Fitting a nanobody to a LAMTOR5 surface

A binder at this site must cover nonpolar side chains on a helix and its neighbouring strands while satisfying the polar and charged groups around them. The target is late endosomal/lysosomal adaptor and MAPK and MTOR activator 5 (LAMTOR5) from Synchytrium, or possibly one domain of it. All structures and binding changes here are a model's predictions, not measurements.

Target sequence: MEKDLTSALDALANTPKVKGVIAVDSQGLPLGHRGSAEASASPLFESISSKATKIVSQISNGTGLDVLITVESDMQTLYIQRNTDVTIGIYKASQ

Starting nanobody: QVQLQESGGGLVQAGGSLRLSCAASGRTSSILIMAWFRQTPGKEREFVAAIILITGETLYADSVKGRLTISRGNAKNTVSLQMNVLKPDDTAVYYCAAGALYGRKPYDYWGQGTQVTVSS

Here is the predicted structure of the unmutated complex.
């Protein structure tokens, strides 16, 4: 399991300006991470993504909508996306 | 399962332009990154460009910087490769590839390829 996620996470981490990547399961446990992303943040990524999904589901009739959460700070932009039962987090340098 | 379909290949004169497209179908929510590779007979596939779908961040091979541009397409899980100032050396079969969650390789899914031929 970790080796399978490792291959895809390596491709992401090899991209310029990507400082870290993390994948988290539906229980908030880390599936894998690279770079500046820490496994200890896994529960926060799951919590943010699940709450965002609940909000979106209240205003749409469809399931399976992709929800992208962008958190901007002075130093980095954080991208969080949930697909079904996995949450992906990507830390990208602002410039 | 993910299926990838390339389109837009063809014959073009040197100096001309061509736009390739790749659409992903099936379990597309697991796709994290999409890329273009190319291959000439007798050689291994060569990386051309990649894009992270949710961030838009791109990576290019040095040989194509400034002439080829990867971007996300109008439809979800669609990418394109804008090819400008084409040279005979760009003649190849161009493959779309996708890297997905739970894959065993950086890119587990591949299209059938589309031929690009640049005449002098």
């Amino acid at each position: 399991m970790e080796k399978d996620l490792t291959s895809a996470l390596d491709a992401l981490a090899n991209t310029p300006k990507v400082k870290g990547v993390i994948a988290v399961d539906s229980q908030g446990l880390p599936l894998g991470h690279r770079g500046s992303a820490e496994a200890s943040a896994s529960p926060l990524f799951e919590s943010i993504s699940s709450k965002a999904t609940k909000i979106v589901s209240q205003i749409s009739n469809g399931t399976g909508l992709d929800v992208l959460i962008t958190v901007e700070s002075d130093m980095q932009t954080l991208y969080i996306q949930r697909n079904t039962d996995v949450t992906i987090g990507i830390y990208k340098a602002s410039q | 399962q993910v299926q990838l379909q390339e389109s837009g290949g063809g014959l073009v004169q040197a100096g001309g332009s061509l736009r390739l497209s790749c659409a992903a179908s099936g379990r597309t929510s697991s796709i994290l990154i999409m890329a273009w590779f190319r291959q000439t007979p007798g050689k291994e596939r060569e990386f051309v460009a990649a894009i992270i779908l949710i961030t838009g961040e791109t990576l290019y091979a040095d040989s194509v910087k400034g002439r080829l541009t990867i971007s996300r397409g109008n439809a979800k899980n669609t990418v394109s490769l804008q090819m400008n100032v084409l040279k005979p050396d760009d003649t190849a079969v161009y493959y779309c590839a996708a890297g997905a969650l739970y894959g065993r390789k950086p890119y587990d899914y591949w299209g059938q390829g589309t031929q690009v031929t640049v005449s002098s």

Numbering is sequential along each chain and follows no antibody scheme. At the start, binder Leu32 in CDR1 rests on target Leu12 and Ile88. In CDR2, Ile54 and Thr55 lie against the target's strands, and Glu57 forms a salt bridge with target Lys92. In CDR3, Leu101 and Tyr102 cover target Leu5 and Val86. Each mutant is built from, and compared with, the best design so far, called the working design.

With P106Y, predicted target engagement is greatly reduced. Binder Pro106 only grazes Ser7 and Ala11 on the target helix, and the mutant cannot be placed reliably. Tyrosine adds bulk and removes proline's backbone constraint, either of which might unsettle CDR3 in this setting.

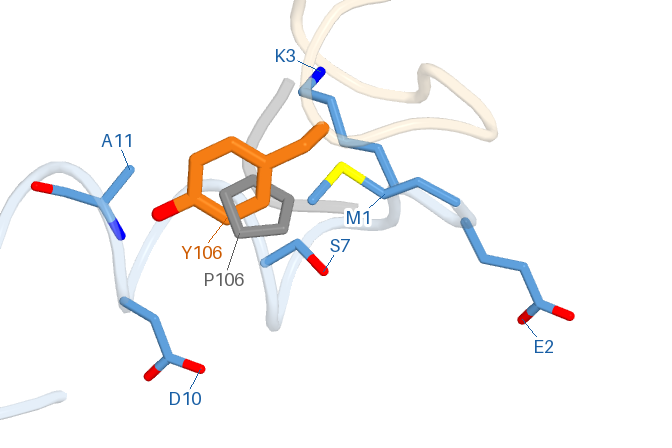
P106Y, with the old side chain in gray, the new one in orange, and target residues including Lys3, Ser7 and Ala11 in blue. The close-ups each come from a single predicted structure, whose polar contacts are dashed; a bond that most other predictions lack is treated as absent in the text.

Together, T55V and G99P are predicted to weaken binding. Binder Thr55 lies against target Tyr79 and Ile90, while Gly99 has no consistent partner. The mutant's position is uncertain, and the loss of threonine's hydroxyl cannot be separated from the stiffening of CDR3.

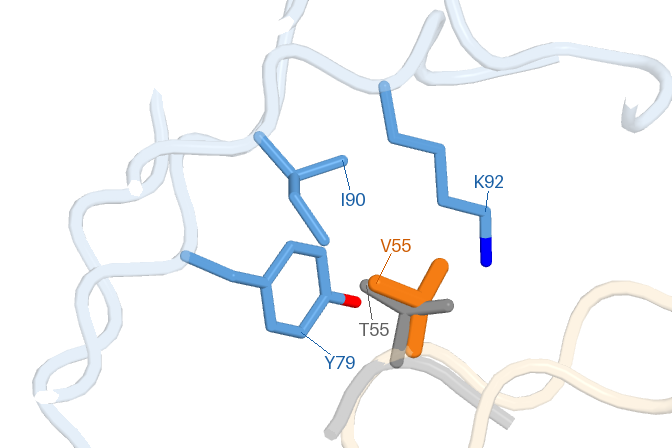
T55V beside target Tyr79, Ile90 and Lys92.

After R104Y, the modelled interface is plausibly more stable. Binder Tyr104 keeps the backbone hydrogen bond to target Ser7 seen with arginine and adds packing against target Asp4. A flat ring may fit this edge better than a flexible, charged chain, even beside an acidic residue. R104Y enters the working design.

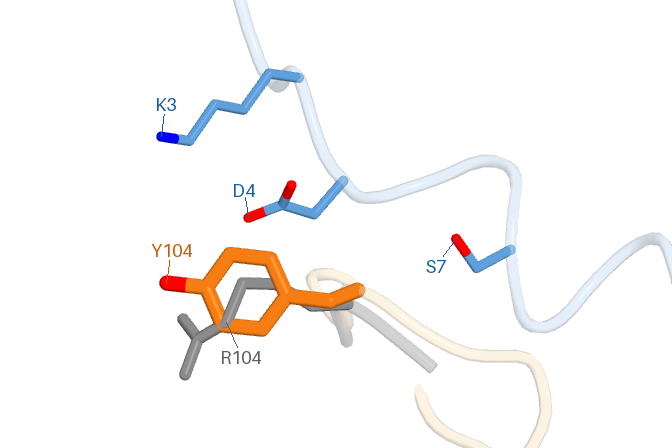
R104Y beside target Lys3, Asp4 and Ser7.

For T55V alone, the model expects binding to fall sharply. Binder Thr55 contacts target Tyr79 and Ile90, but the valine mutant finds no dependable placement. Valine is similar in shape, with a methyl where threonine has a hydroxyl, so polarity may matter in this arrangement, although the contacts show no hydrogen bond to explain it.

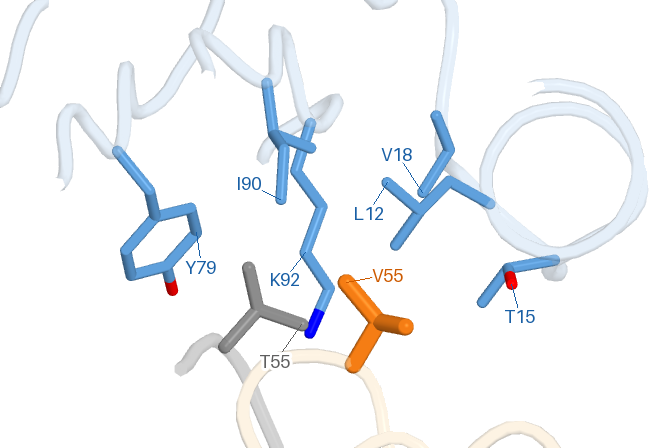
T55V with target Leu12, Thr15, Val18, Tyr79, Ile90 and Lys92.

Combining I52N and P106Y leaves predicted engagement far below that of the working design. Binder Ile52 covers target Leu12 and Thr15, and Pro106 skims the same helix. Asparagine offers less nonpolar surface, but without a trustworthy mutant complex the cause stays open.

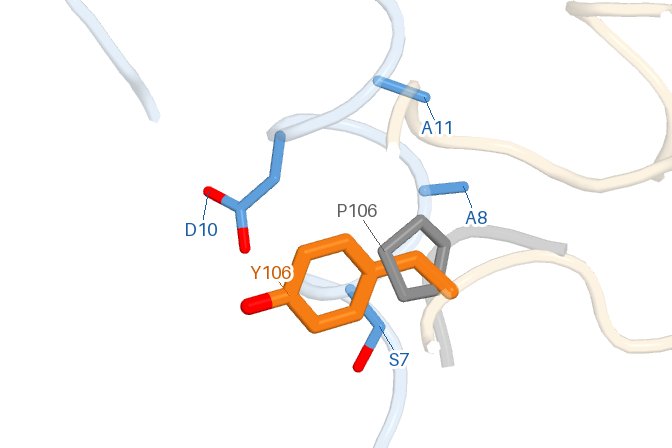
P106Y near target Ser7, Ala8, Asp10 and Ala11, with the mutant laid onto the earlier design's pose.

I52N, T55V and P106Y in the binder are predicted to weaken binding severely. Two CDR2 contacts change at once, one with target Leu12 and Thr15 and the other with Tyr79 and Ile90. No clear binding arrangement emerges, so valine does not rescue the previous pair.

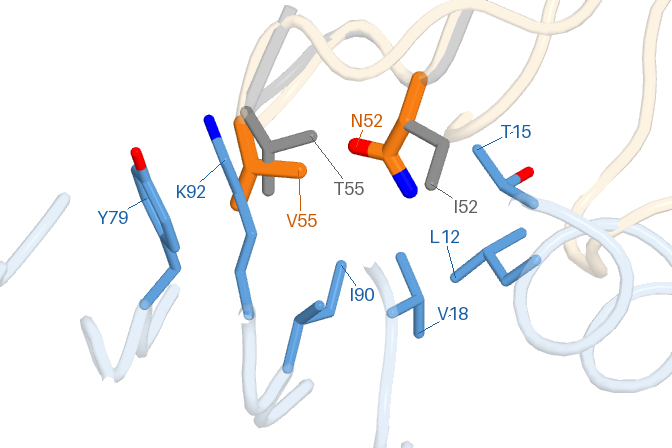
T55V and I52N near target Leu12, Thr15, Tyr79 and Ile90, with the mutant laid onto the earlier design's pose.

The modelled interface after T55V and P106Y is plausibly much less stable. Binder Ile52 is retained, yet the mutant still cannot be positioned with confidence. Keeping that nonpolar side chain apparently does not offset two replacements that have each fared badly alone.

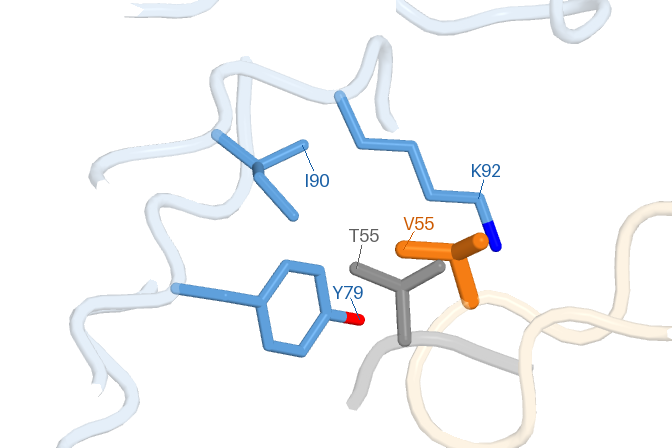
T55V with target Tyr79, Ile90 and Lys92.

For L101F with Y102L, the model expects a steep fall in binding. In the working design, binder Leu101 touches target Val86 and Ile88, and Tyr102 also meets Val86. The mutant's contacts are unresolved. Both new residues are hydrophobic, which suggests that this patch needs a particular shape as well as nonpolar character.

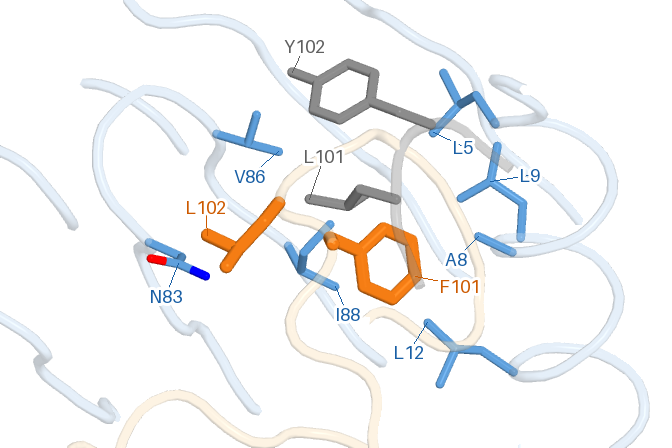
L101F and Y102L near target Leu5, Leu12, Asn83, Val86 and Ile88.

The predicted effect of Y102I is a large reduction in engagement. Binder Tyr102 leans on target Val86, whereas the mutant has no convincing placement. Isoleucine branches close to the backbone and may be a poor substitute for a broad ring in this loop conformation.

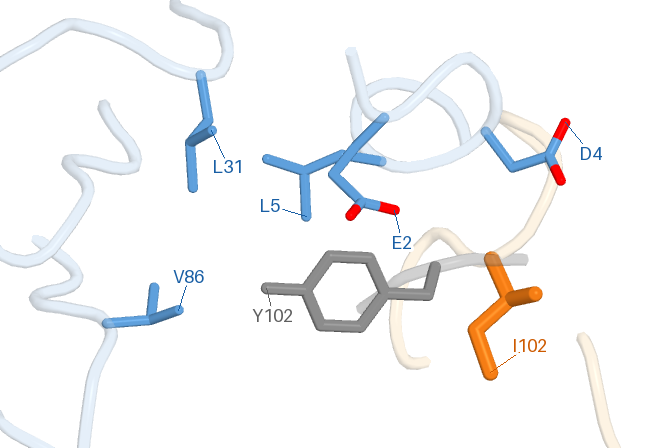
Y102I near target Leu5, Leu31 and Val86, with the mutant laid onto the earlier design's pose.

A100P, L101F and Y107L together greatly weaken predicted binding. Beforehand, binder Ala100 brushes target Ala8, Leu101 meets Val86 and Ile88, and Tyr107 covers Ala11. No reliable contacts can be read afterwards. Backbone restriction and altered packing are both possible causes.

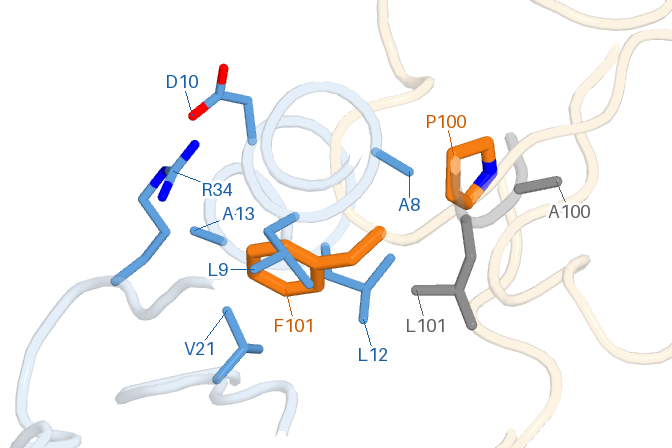
L101F and A100P near target Ala8, Leu9 and Leu12, with the mutant laid onto the earlier design's pose.

After Y102W and Y104N, the computed interface is plausibly less stable. Binder Trp102 keeps target Val86 and reaches Leu31, but Asn104 gives up target Asp4 and Ser7 for a faint touch on Thr6. Elsewhere, binder Pro106 settles against target Ser7 and Tyr107 leaves Ala11. The losses may outweigh the larger ring's gain, though neither replacement is tested alone.

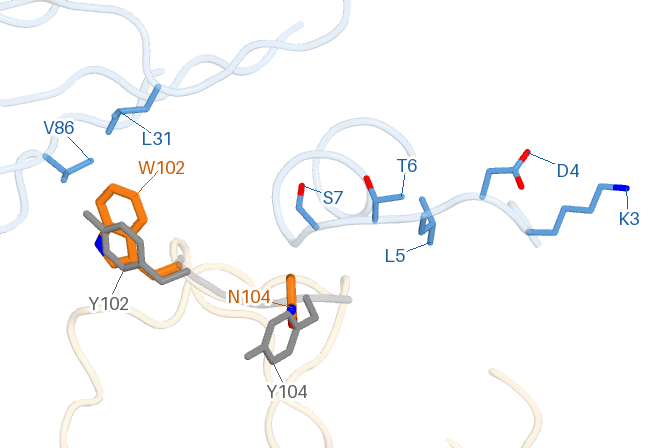
Y102W and Y104N near target Asp4, Thr6, Ser7, Leu31 and Val86.

For I52N, G99Y and P106Y, the model expects binding to rise, and all three join the working design. The nanobody shifts on the target. Where proline skimmed the helix, binder Tyr106 lies against target Lys3, Ser7, Ala8 and Ala11, and its backbone hydrogen bonds to that of Lys3. Binder Asn52 loses target Leu12 but keeps Thr15 and adds a hydrogen bond to it. The backbone bond to target Asn83 passes from binder Ser29 to Ser30, and CDR2 gains packing on target Tyr79 and Lys92, while binder Leu32 and Glu57 release Ile88 and Thr15, respectively.

Only G99Y distinguishes this mutant from the earlier I52N and P106Y pair, so it makes the difference in this background. Yet Tyr99 has no lasting target contact, where glycine brushed target Ala8. It may act indirectly, shaping CDR3 so that Tyr106 can settle.

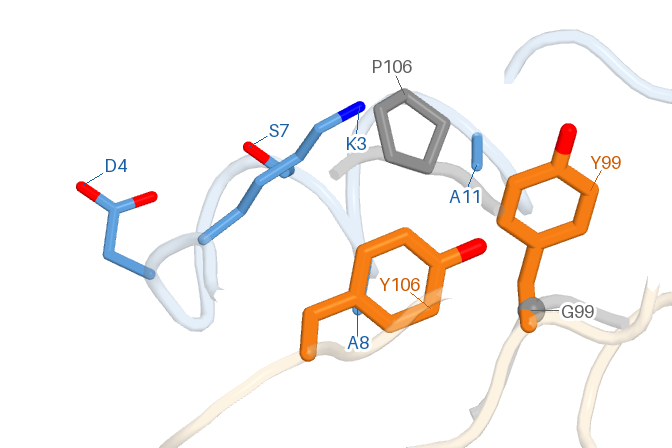
P106Y and G99Y near target Lys3, Ser7, Ala8 and Ala11, with the old binder laid onto the new pose.

With the reversal Y106P, predicted engagement is greatly reduced. The restored proline holds neither target Lys3 nor the helix, and the nanobody shifts again. Binder Tyr99 gains a hydrogen bond to the target's Ser7 backbone, but Leu101 loses target Ile88 and Tyr104 loses Leu31. Tyrosine at 106, costly in the starting design, now appears central.

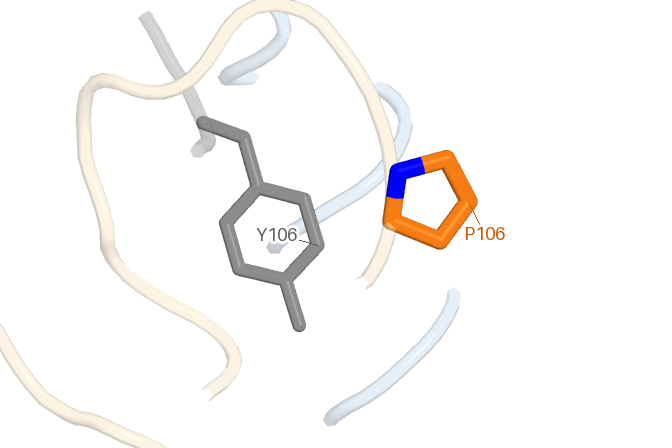
Y106P, with the old binder laid onto the new pose and no target residue near enough to be drawn.

T55V and Y107T in the binder strengthen predicted binding, and both are carried forward. Val55 keeps threonine's contacts with target Tyr79, Ile90 and Lys92. Binder Tyr107 rested on target Glu2, whereas Thr107 only grazes Met1 and Glu2. Binder Leu32 regains target Ile88, Glu57 moves from Pro16 to Thr15, Leu59 picks up Pro16, and Ile33 loses Leu12. Valine's earlier penalty thus seems to depend on context. The shifted arrangement or the smaller residue at 107 may accommodate it, but neither replacement can take sole credit.

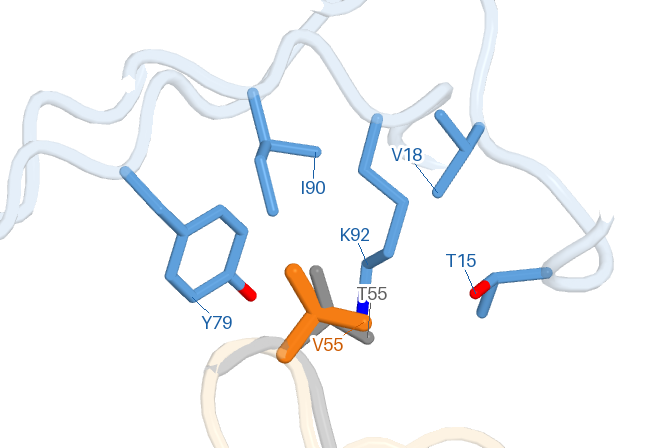
T55V beside target Thr15, Val18, Tyr79, Ile90 and Lys92.

The predicted interface after I33T, L101S and Y106N is plausibly far less stable. In the working design, binder Ile33 covers target Ala11, Leu101 covers Leu5 and Val86, and Tyr106 spans Lys3 and the helix. The mutant cannot be placed reliably, probably because these smaller, polar side chains together remove too much packing surface.

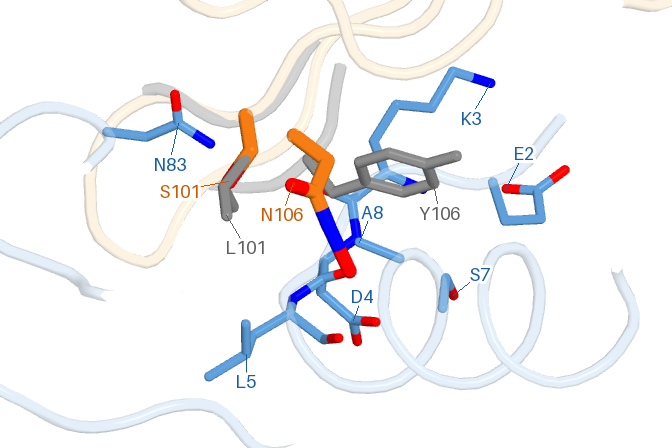
Y106N and L101S near target Lys3, Leu5, Ser7, Ala8 and Asn83.

For Y102S, K105R and Y106W, the model expects binding to hold about level, and the working design stays unchanged. Binder Arg105 preserves lysine's salt bridge with target Glu2, and Trp106 reproduces tyrosine's packing and backbone bond. Binder Tyr102, by now resting on target Thr84, becomes a serine that only brushes Asn83 and Thr84, and CDR1 contacts reshuffle. Conserved charge and aromatic surface may explain the tolerance, although opposing effects could cancel.

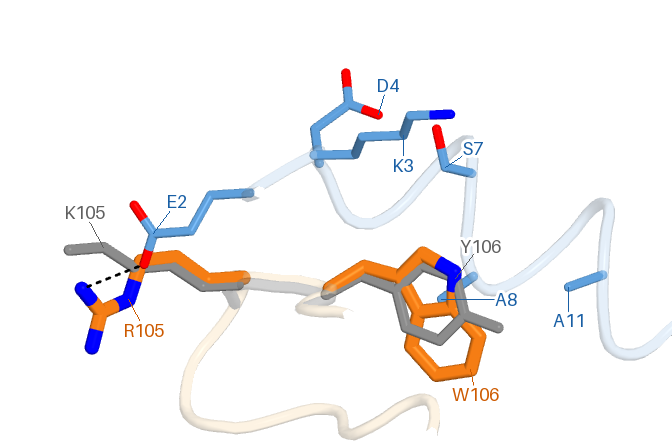
Y106W and K105R near target Glu2, Lys3, Ser7, Ala8 and Ala11.

The best design overall carries I52N, T55V, G99Y, R104Y, P106Y and Y107T. Its interface is modelled with confidence, and its predicted binding is far better than that of the starting nanobody.

Final sequence: QVQLQESGGGLVQAGGSLRLSCAASGRTSSILIMAWFRQTPGKEREFVAAINLIVGETLYADSVKGRLTISRGNAKNTVSLQMNVLKPDDTAVYYCAAYALYGYKYTDYWGQGTQVTVSS

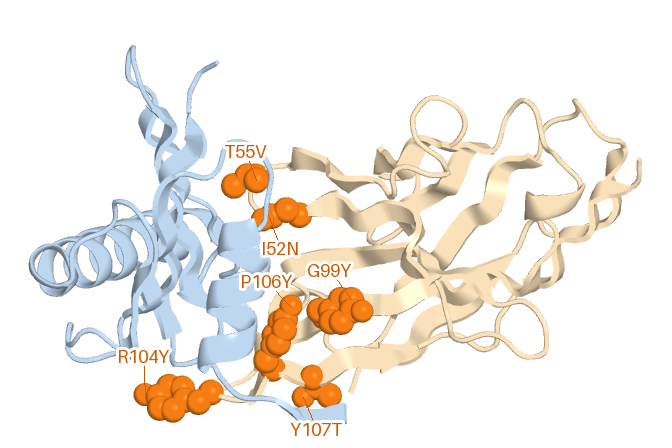
The whole final complex, with the target in pale blue, the binder in pale orange and side chains that differ from the start as orange spheres.

The predictions favor a binder with an aromatic residue at 106, lying over target Lys3, Ser7, Ala8 and Ala11, accompanied by Tyr99. They also favor Tyr104, which ends up against target Leu31 and Val86. A positive side chain at 105 pairs with target Glu2, and backbone hydrogen bonds tie CDR3 to target Met1, Lys3, Asn83 and Thr84.

In the favored arrangement, nonpolar binder residues at 32, 33, 54, 55 and 101 cover the helix and strands, Asn52 hydrogen bonds to target Thr15, and Glu57 pairs with target Lys17 and Lys92. The predictions disfavor making 33, 101 and 106 small and polar together, or restoring Pro106 once Asn52 and Tyr99 are present. Ile102 and the combinations containing Phe101 also fare poorly, though they are tried only before the shift. Val55 and Tyr106 are disfavored when introduced alone, so each is best kept with the replacements that accompany it in the final design.